Designing an antibody Fv against an Actinomycetes transcriptional regulator

The target is a transcriptional regulator from Actinomycetes, or possibly one domain of it. The binding site is largely helical and rich in arginine, with some acidic and nonpolar residues.

Target sequence: MAGKLLYRDIVPYETPSSLSALHGPASGVLELPITVHWGPSRRFDLSDTGQRRMAYRALVREGTPEVQEALLNETLLRAEWAELILPERCRALWEERFPELAA

Starting Fv: VH: EVQLVESGGGLVQPGGSLRLSCAASGFTSDDASDHWVRQAPGKGLEWVAGIYSFLGRTYYADSVKGRFTISADTSKNTAYLQMNSLRAEDTAVYYCARSENADTDIFEYWGQGTLVTVSS VL: DIQMTQSPSSLSASVGDRVTITCRASQFIDDEFLAWYQQKPGKAPKLLIYGASNLHSGVPSRFSGSGSGTDFTLTISSLQPEDFATYYCQQHSSRPYTFGQGTKVEIK

All structures here are predictions, and every effect on binding is computed from them rather than measured. Numbering is sequential along each chain. H: and L: mark the binder's heavy and light chains, while target residues have no prefix.

Initially, CDR-H1 lies near Arg8 and Arg89, CDR-H2 and CDR-H3 gather around Glu88, CDR-L1 pairs with Arg57 and Arg61, and CDR-L3 reaches Ile85 and Glu88. Each variant is built on and compared with the incumbent, the best design so far.

1. L:R95S, in CDR-L3, ranks lower than the starting design. The arginine forms a salt bridge with Glu88, which a short, neutral serine cannot replace. Losing that pair may be the cause, though the variant has no reliable modelled pose.

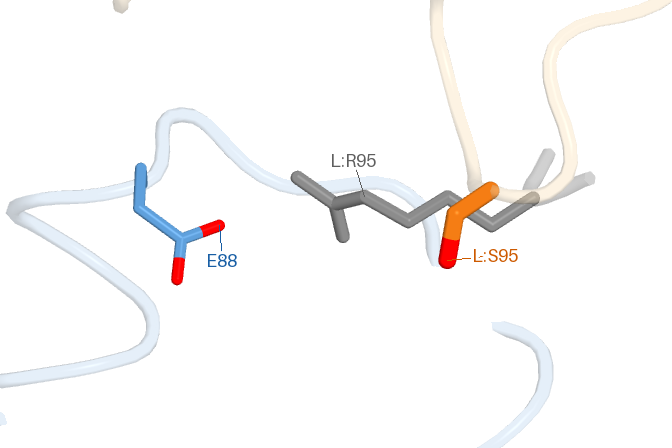
L:R95S is overlaid on the earlier pose near Glu88, with the old side chain gray, the new one orange and target residues blue. In every panel, a dashed line is a polar contact in that particular model; only those that persist from model to model count as bonds in the text.

2. H:Y59D, in CDR-H2, lowers predicted affinity. The tyrosine lies against Glu88 and hydrogen-bonds to it. The variant's placement is uncertain, but aspartate plausibly trades these contacts for repulsion between two acids.

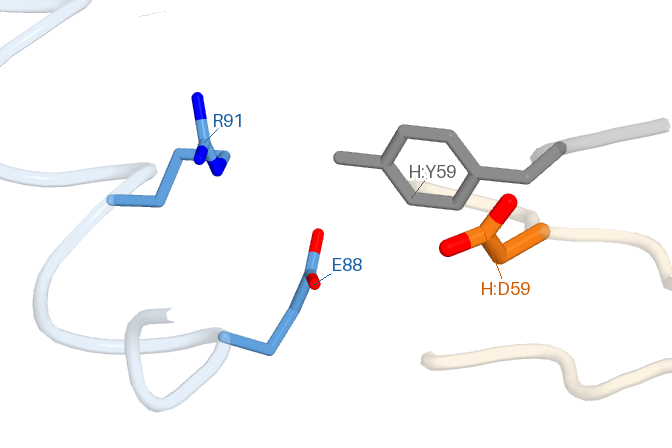
H:Y59D is shown with Glu88 and Arg91.

3. H:E100T/N101Q/D103M, in CDR-H3, underperforms in silico. H:Glu100 and H:Asn101 have little target contact, whereas H:Asp103 hydrogen-bonds to Tyr13 and the backbone of Glu88 and Arg89. Its loss is the natural suspect, but three mutations and no dependable pose leave the cause open.

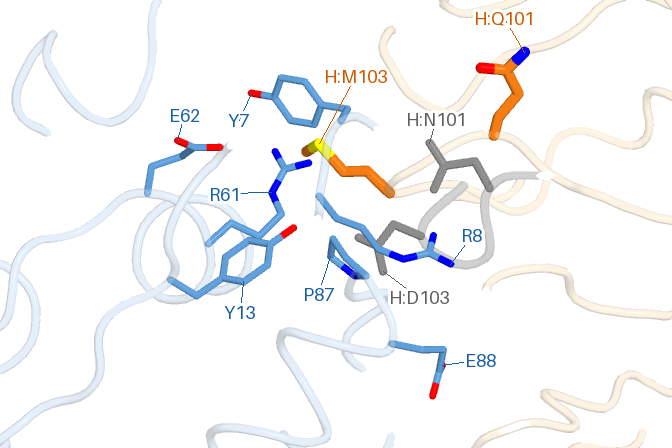
H:N101Q/D103M appears with target residues including Arg8, Tyr13 and Glu88.

4. H:D103F alone also weakens the modelled interaction, and yields no trustworthy pose. Like methionine, phenylalanine cannot reproduce the carboxylate's hydrogen bonds, which suggests that this position needs a small polar or acidic group.

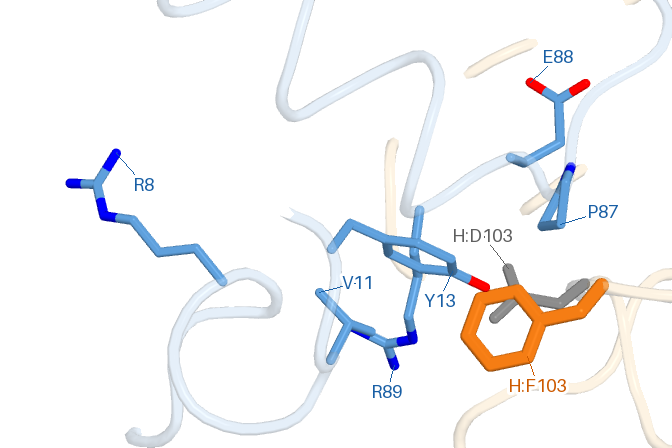
H:D103F is shown with nearby Tyr13, Pro87, Glu88 and Arg89.

5. H:Y52G, in CDR-H2, ranks far higher and becomes the incumbent. Tyrosine rests against Glu88, while glycine hardly reaches it. The pose shifts, and the backbones of H:Phe54 and H:Leu55 now hydrogen-bond to Glu88, although H:Arg57 loses its salt bridge to that residue. Removing the ring apparently lets the glutamate settle against the loop's main chain.

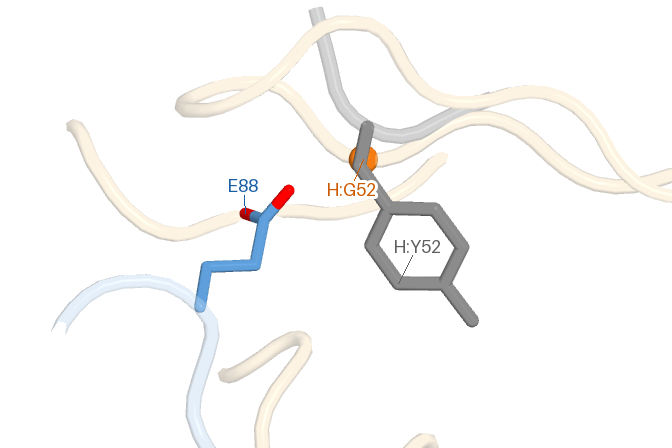
H:Y52G is shown beside Glu88, with the old binder overlaid on the new pose.

6. H:A102P, in CDR-H3, raises predicted affinity and is kept. Alanine contacts Glu88, whereas proline only grazes Pro87. Elsewhere, H:Asp30 gains a salt bridge with Arg89 and the H:Ser53 backbone bonds to Glu88, while H:Asp103 loses its bond to the Glu88 backbone. Proline may act indirectly by restricting the loop's shape.

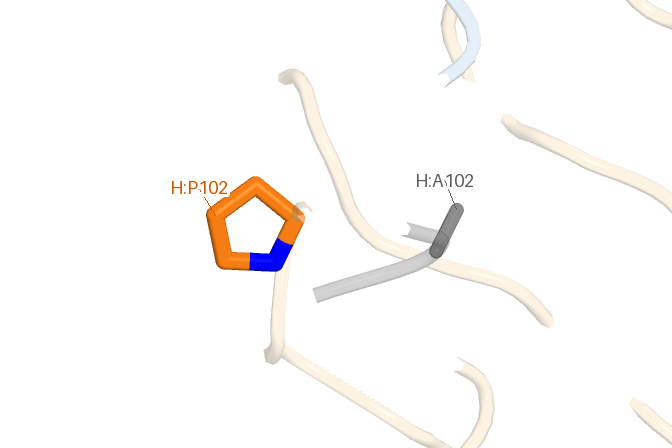
H:A102P is shown with the old binder overlaid on the new pose.

7. H:L55V, in CDR-H2, is expected to give a weaker binder. Valine preserves the contacts with Glu88 but loses leucine's packing against Arg91. That extra reach seems to matter, even though H:Gly56 and H:Asp103 gain polar contacts.

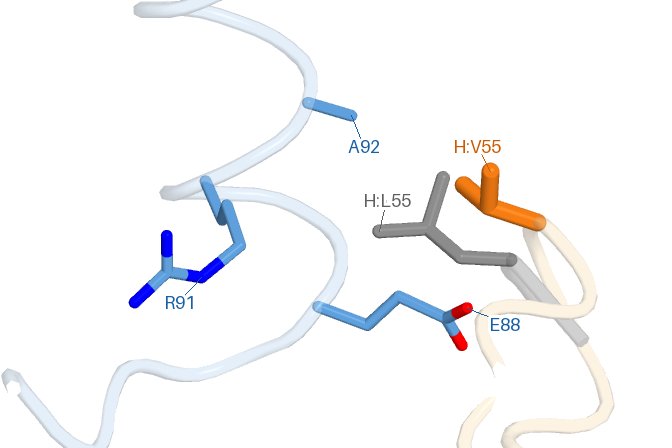
H:L55V is shown with Glu88, Arg91 and Ala92.

8. With L:F28E, in CDR-L1, the modelled interaction gets weaker. Phenylalanine covers Gly50, Gln51 and Met54, while glutamate touches only Gln51. A helix surface offering glycine and methionine probably suits a broad nonpolar group better than a charge.

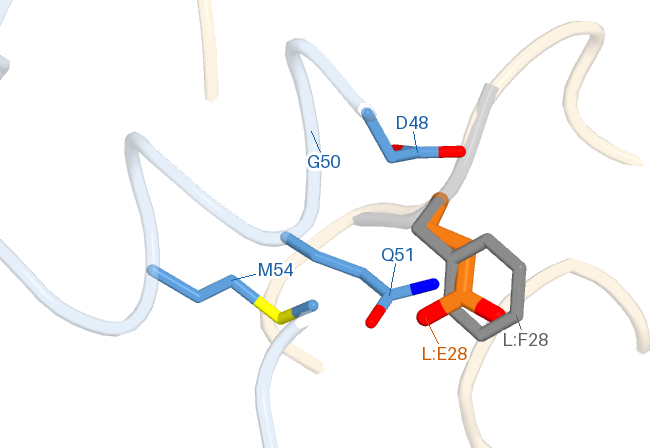
L:F28E appears with Asp48, Gly50, Gln51 and Met54.

9. H:F54Y, in CDR-H2, ranks about the same and is not adopted. Both rings lie against Glu88 and Arg89, and the backbone bond to Glu88 persists. The added hydroxyl finds no evident partner.

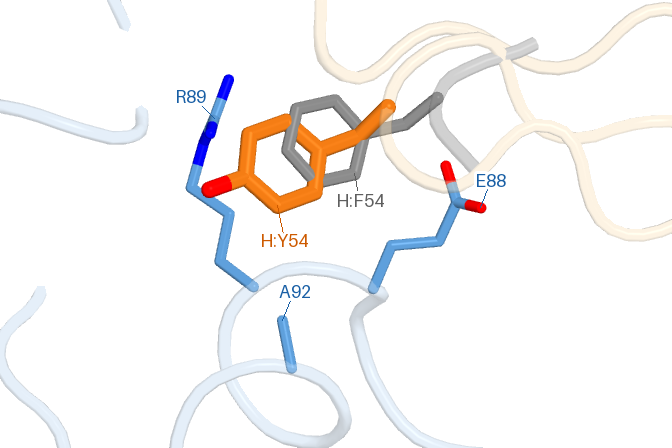
H:F54Y is shown with Glu88, Arg89 and Ala92.

10. H:D30Y, in CDR-H1, leaves predicted affinity essentially unchanged, so the incumbent stays. A salt bridge with Arg89 gives way to packing and a hydrogen bond with Arg8, apparently an even exchange.

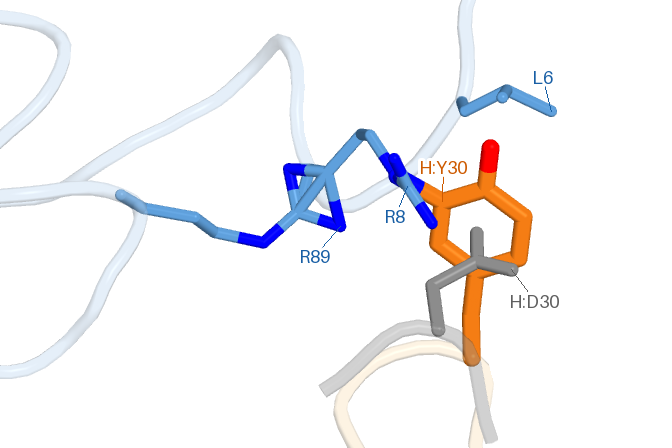
H:D30Y appears with Leu6, Arg8 and Arg89.

11. L:F33L, in CDR-L1, outperforms the incumbent in silico and replaces it. Both side chains contact Arg57, but H:Asp103 now forms a salt bridge with Arg61, while H:Ser53 loses its bond to Glu88. The smaller leucine may let the neighbouring CDR-H3 seat more favorably.

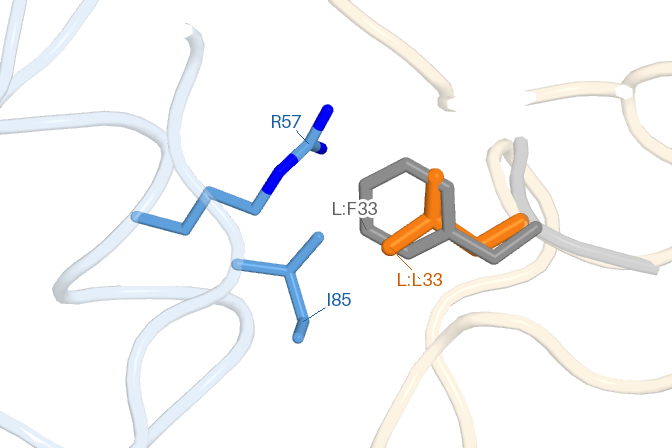
L:F33L is shown with Arg57 and Ile85.

12. H:F54D/L:F28G/L:D30W ranks far lower, and the complex cannot be placed reliably. The mutations put an acid where H:Phe54 meets Glu88, remove the ring covering Gly50, Gln51 and Met54, and take away a salt-bridge partner of Arg57. Each could hurt, but their shares cannot be separated.

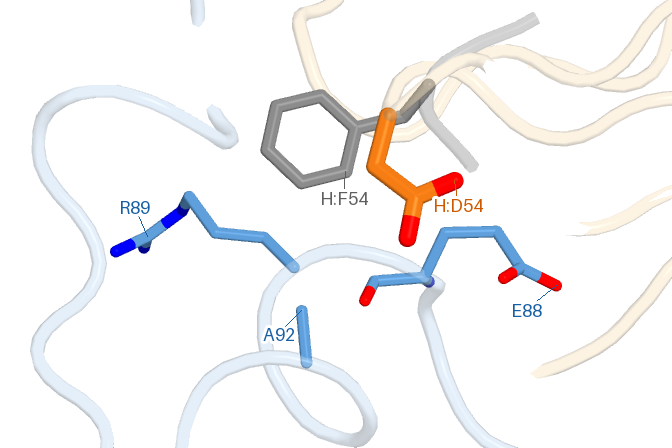
H:F54D is shown with Glu88, Arg89 and Ala92.

13. H:F54Y, now in the presence of L:Leu33, again ranks level with the incumbent and is set aside. Either ring contacts Glu88, Arg89 and Ala92, suggesting that the shared aromatic surface is what counts.

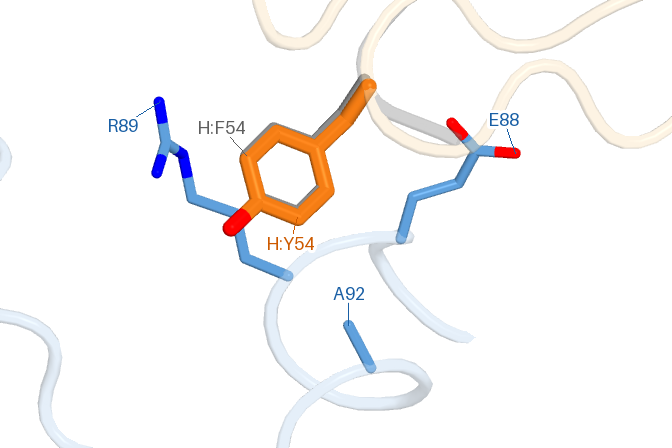
H:F54Y appears beside Glu88, Arg89 and Ala92.

14. L:Y97F, in CDR-L3, makes little difference to the modelled interaction and is not kept. Both rings rest on Ile85, so the hydroxyl appears dispensable at this nonpolar contact.

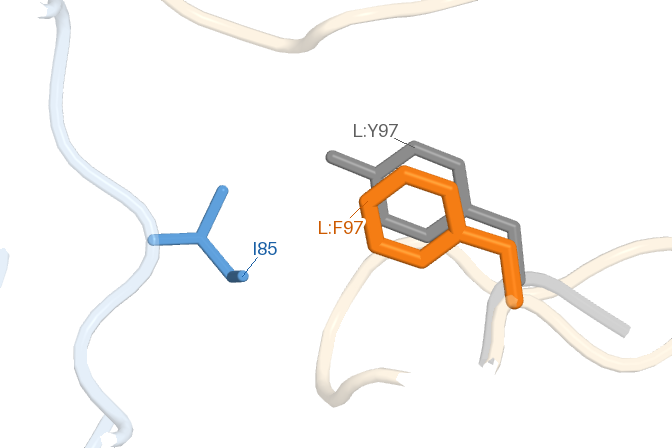
L:Y97F is shown with Ile85.

15. H:S29D/L:L34F/L:H92L has higher predicted affinity, and all three mutations carry forward. The first two positions, in CDR-H1 and CDR-L1, lack persistent target contacts before and after, and the third, in CDR-L3, only brushes Ile85. H:Ser53 regains its backbone bond to Glu88, while some CDR-H2 packing on Arg91 and Ala92 disappears. Direct contacts do not explain the gain, and no single mutation can be credited.

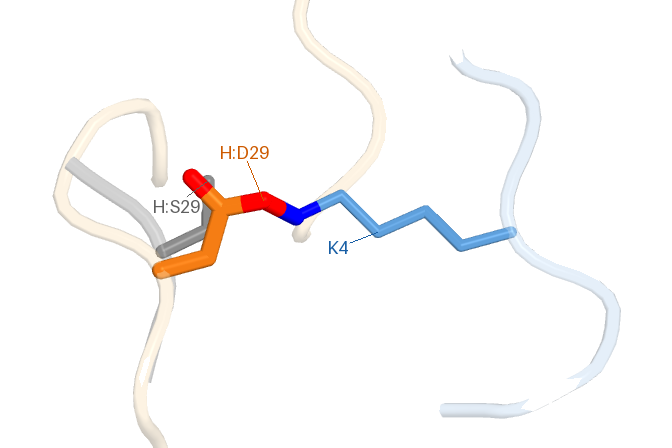
H:S29D is shown with Lys4.

16. H:G52I, in CDR-H2, is expected to give a far weaker binder. Isoleucine presses against Glu88 and the H:Arg57 salt bridge to it returns, but H:Ser53 and H:Phe54 lose their backbone bonds to it. As with the original tyrosine, bulk here seems to hold the glutamate away from the main chain.

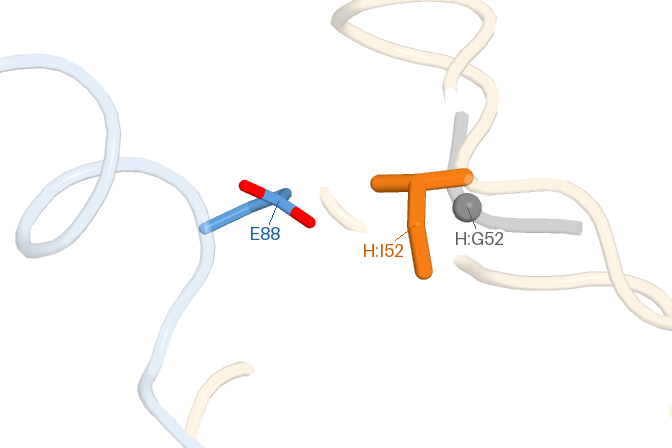
H:G52I is shown beside Glu88.

17. H:L55Y/H:R57Y/L:F28L underperforms in silico. H:Tyr55 contacts Arg89 and Ala92 in place of Arg91. H:Tyr57 packs broadly and removes a positive charge near Arg91, but exchanges the Glu95 salt bridge for a hydrogen bond. L:Leu28 retains the ring's partners. Elsewhere, CDR-H1 loses contacts with Arg89 and H:Ser53 loses its bond to Glu88. These losses may outweigh the new contacts, though no one mutation can be blamed.

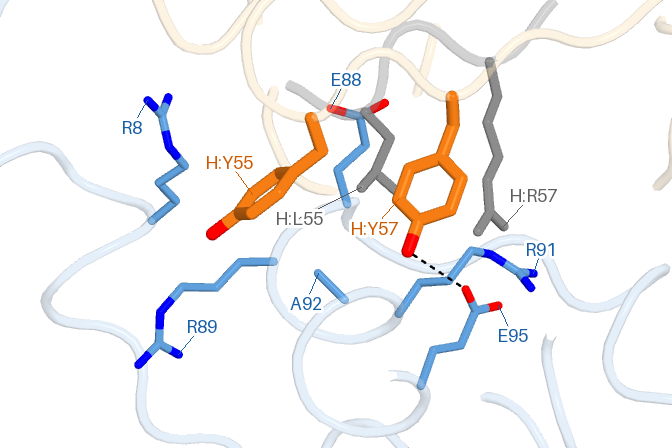
H:L55Y/R57Y appears with target residues including Glu88, Arg91, Ala92 and Glu95.

The best design overall is variant 15, which ranks far higher than the start. It carries H:S29D/Y52G/A102P and L:F33L/L34F/H92L, and its interface is predicted with confidence.

Final Fv: VH: EVQLVESGGGLVQPGGSLRLSCAASGFTDDDASDHWVRQAPGKGLEWVAGIGSFLGRTYYADSVKGRFTISADTSKNTAYLQMNSLRAEDTAVYYCARSENPDTDIFEYWGQGTLVTVSS VL: DIQMTQSPSSLSASVGDRVTITCRASQFIDDELFAWYQQKPGKAPKLLIYGASNLHSGVPSRFSGSGSGTDFTLTISSLQPEDFATYYCQQLSSRPYTFGQGTKVEIK

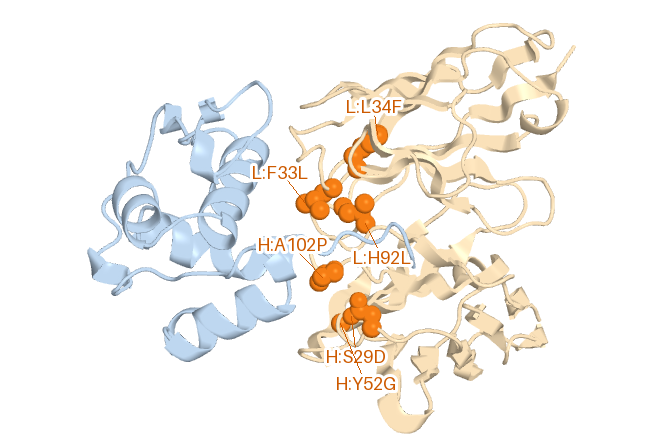
The final complex shows the target in pale blue and the binder in pale orange, with side chains changed from the start as orange spheres.

Above all, the predictions favor a CDR-H2 that holds Glu88 through the backbones of H:Ser53, H:Phe54 and H:Leu55, with H:Gly52 leaving room. H:54 accepts phenylalanine or tyrosine, and H:55 does better with leucine, which reaches Arg91, than with valine.

Around this centre, the models favor acids facing the target's arginines: H:Asp31 at Arg8 and Arg89, H:Asp103 at Arg61, L:Asp30 at Arg57, and L:Glu32 at Arg57 and Arg61. H:Asp30 also pairs with Arg89, though tyrosine serves about equally, and H:Arg57 pairs with Glu95. Nonpolar cover comes from L:Phe28 over Gly50 and Met54 and from L:Leu33 against Arg57 and Ile85. Proline is favored at H:102, and L:Arg95, which ends up against Ile85, is worth retaining.

The predictions disfavor bulk at H:52, large nonpolar residues at H:103, and acids at H:59 or L:28. Negative charge appears to help where it meets an arginine, and to hurt where it displaces a well-placed aromatic ring.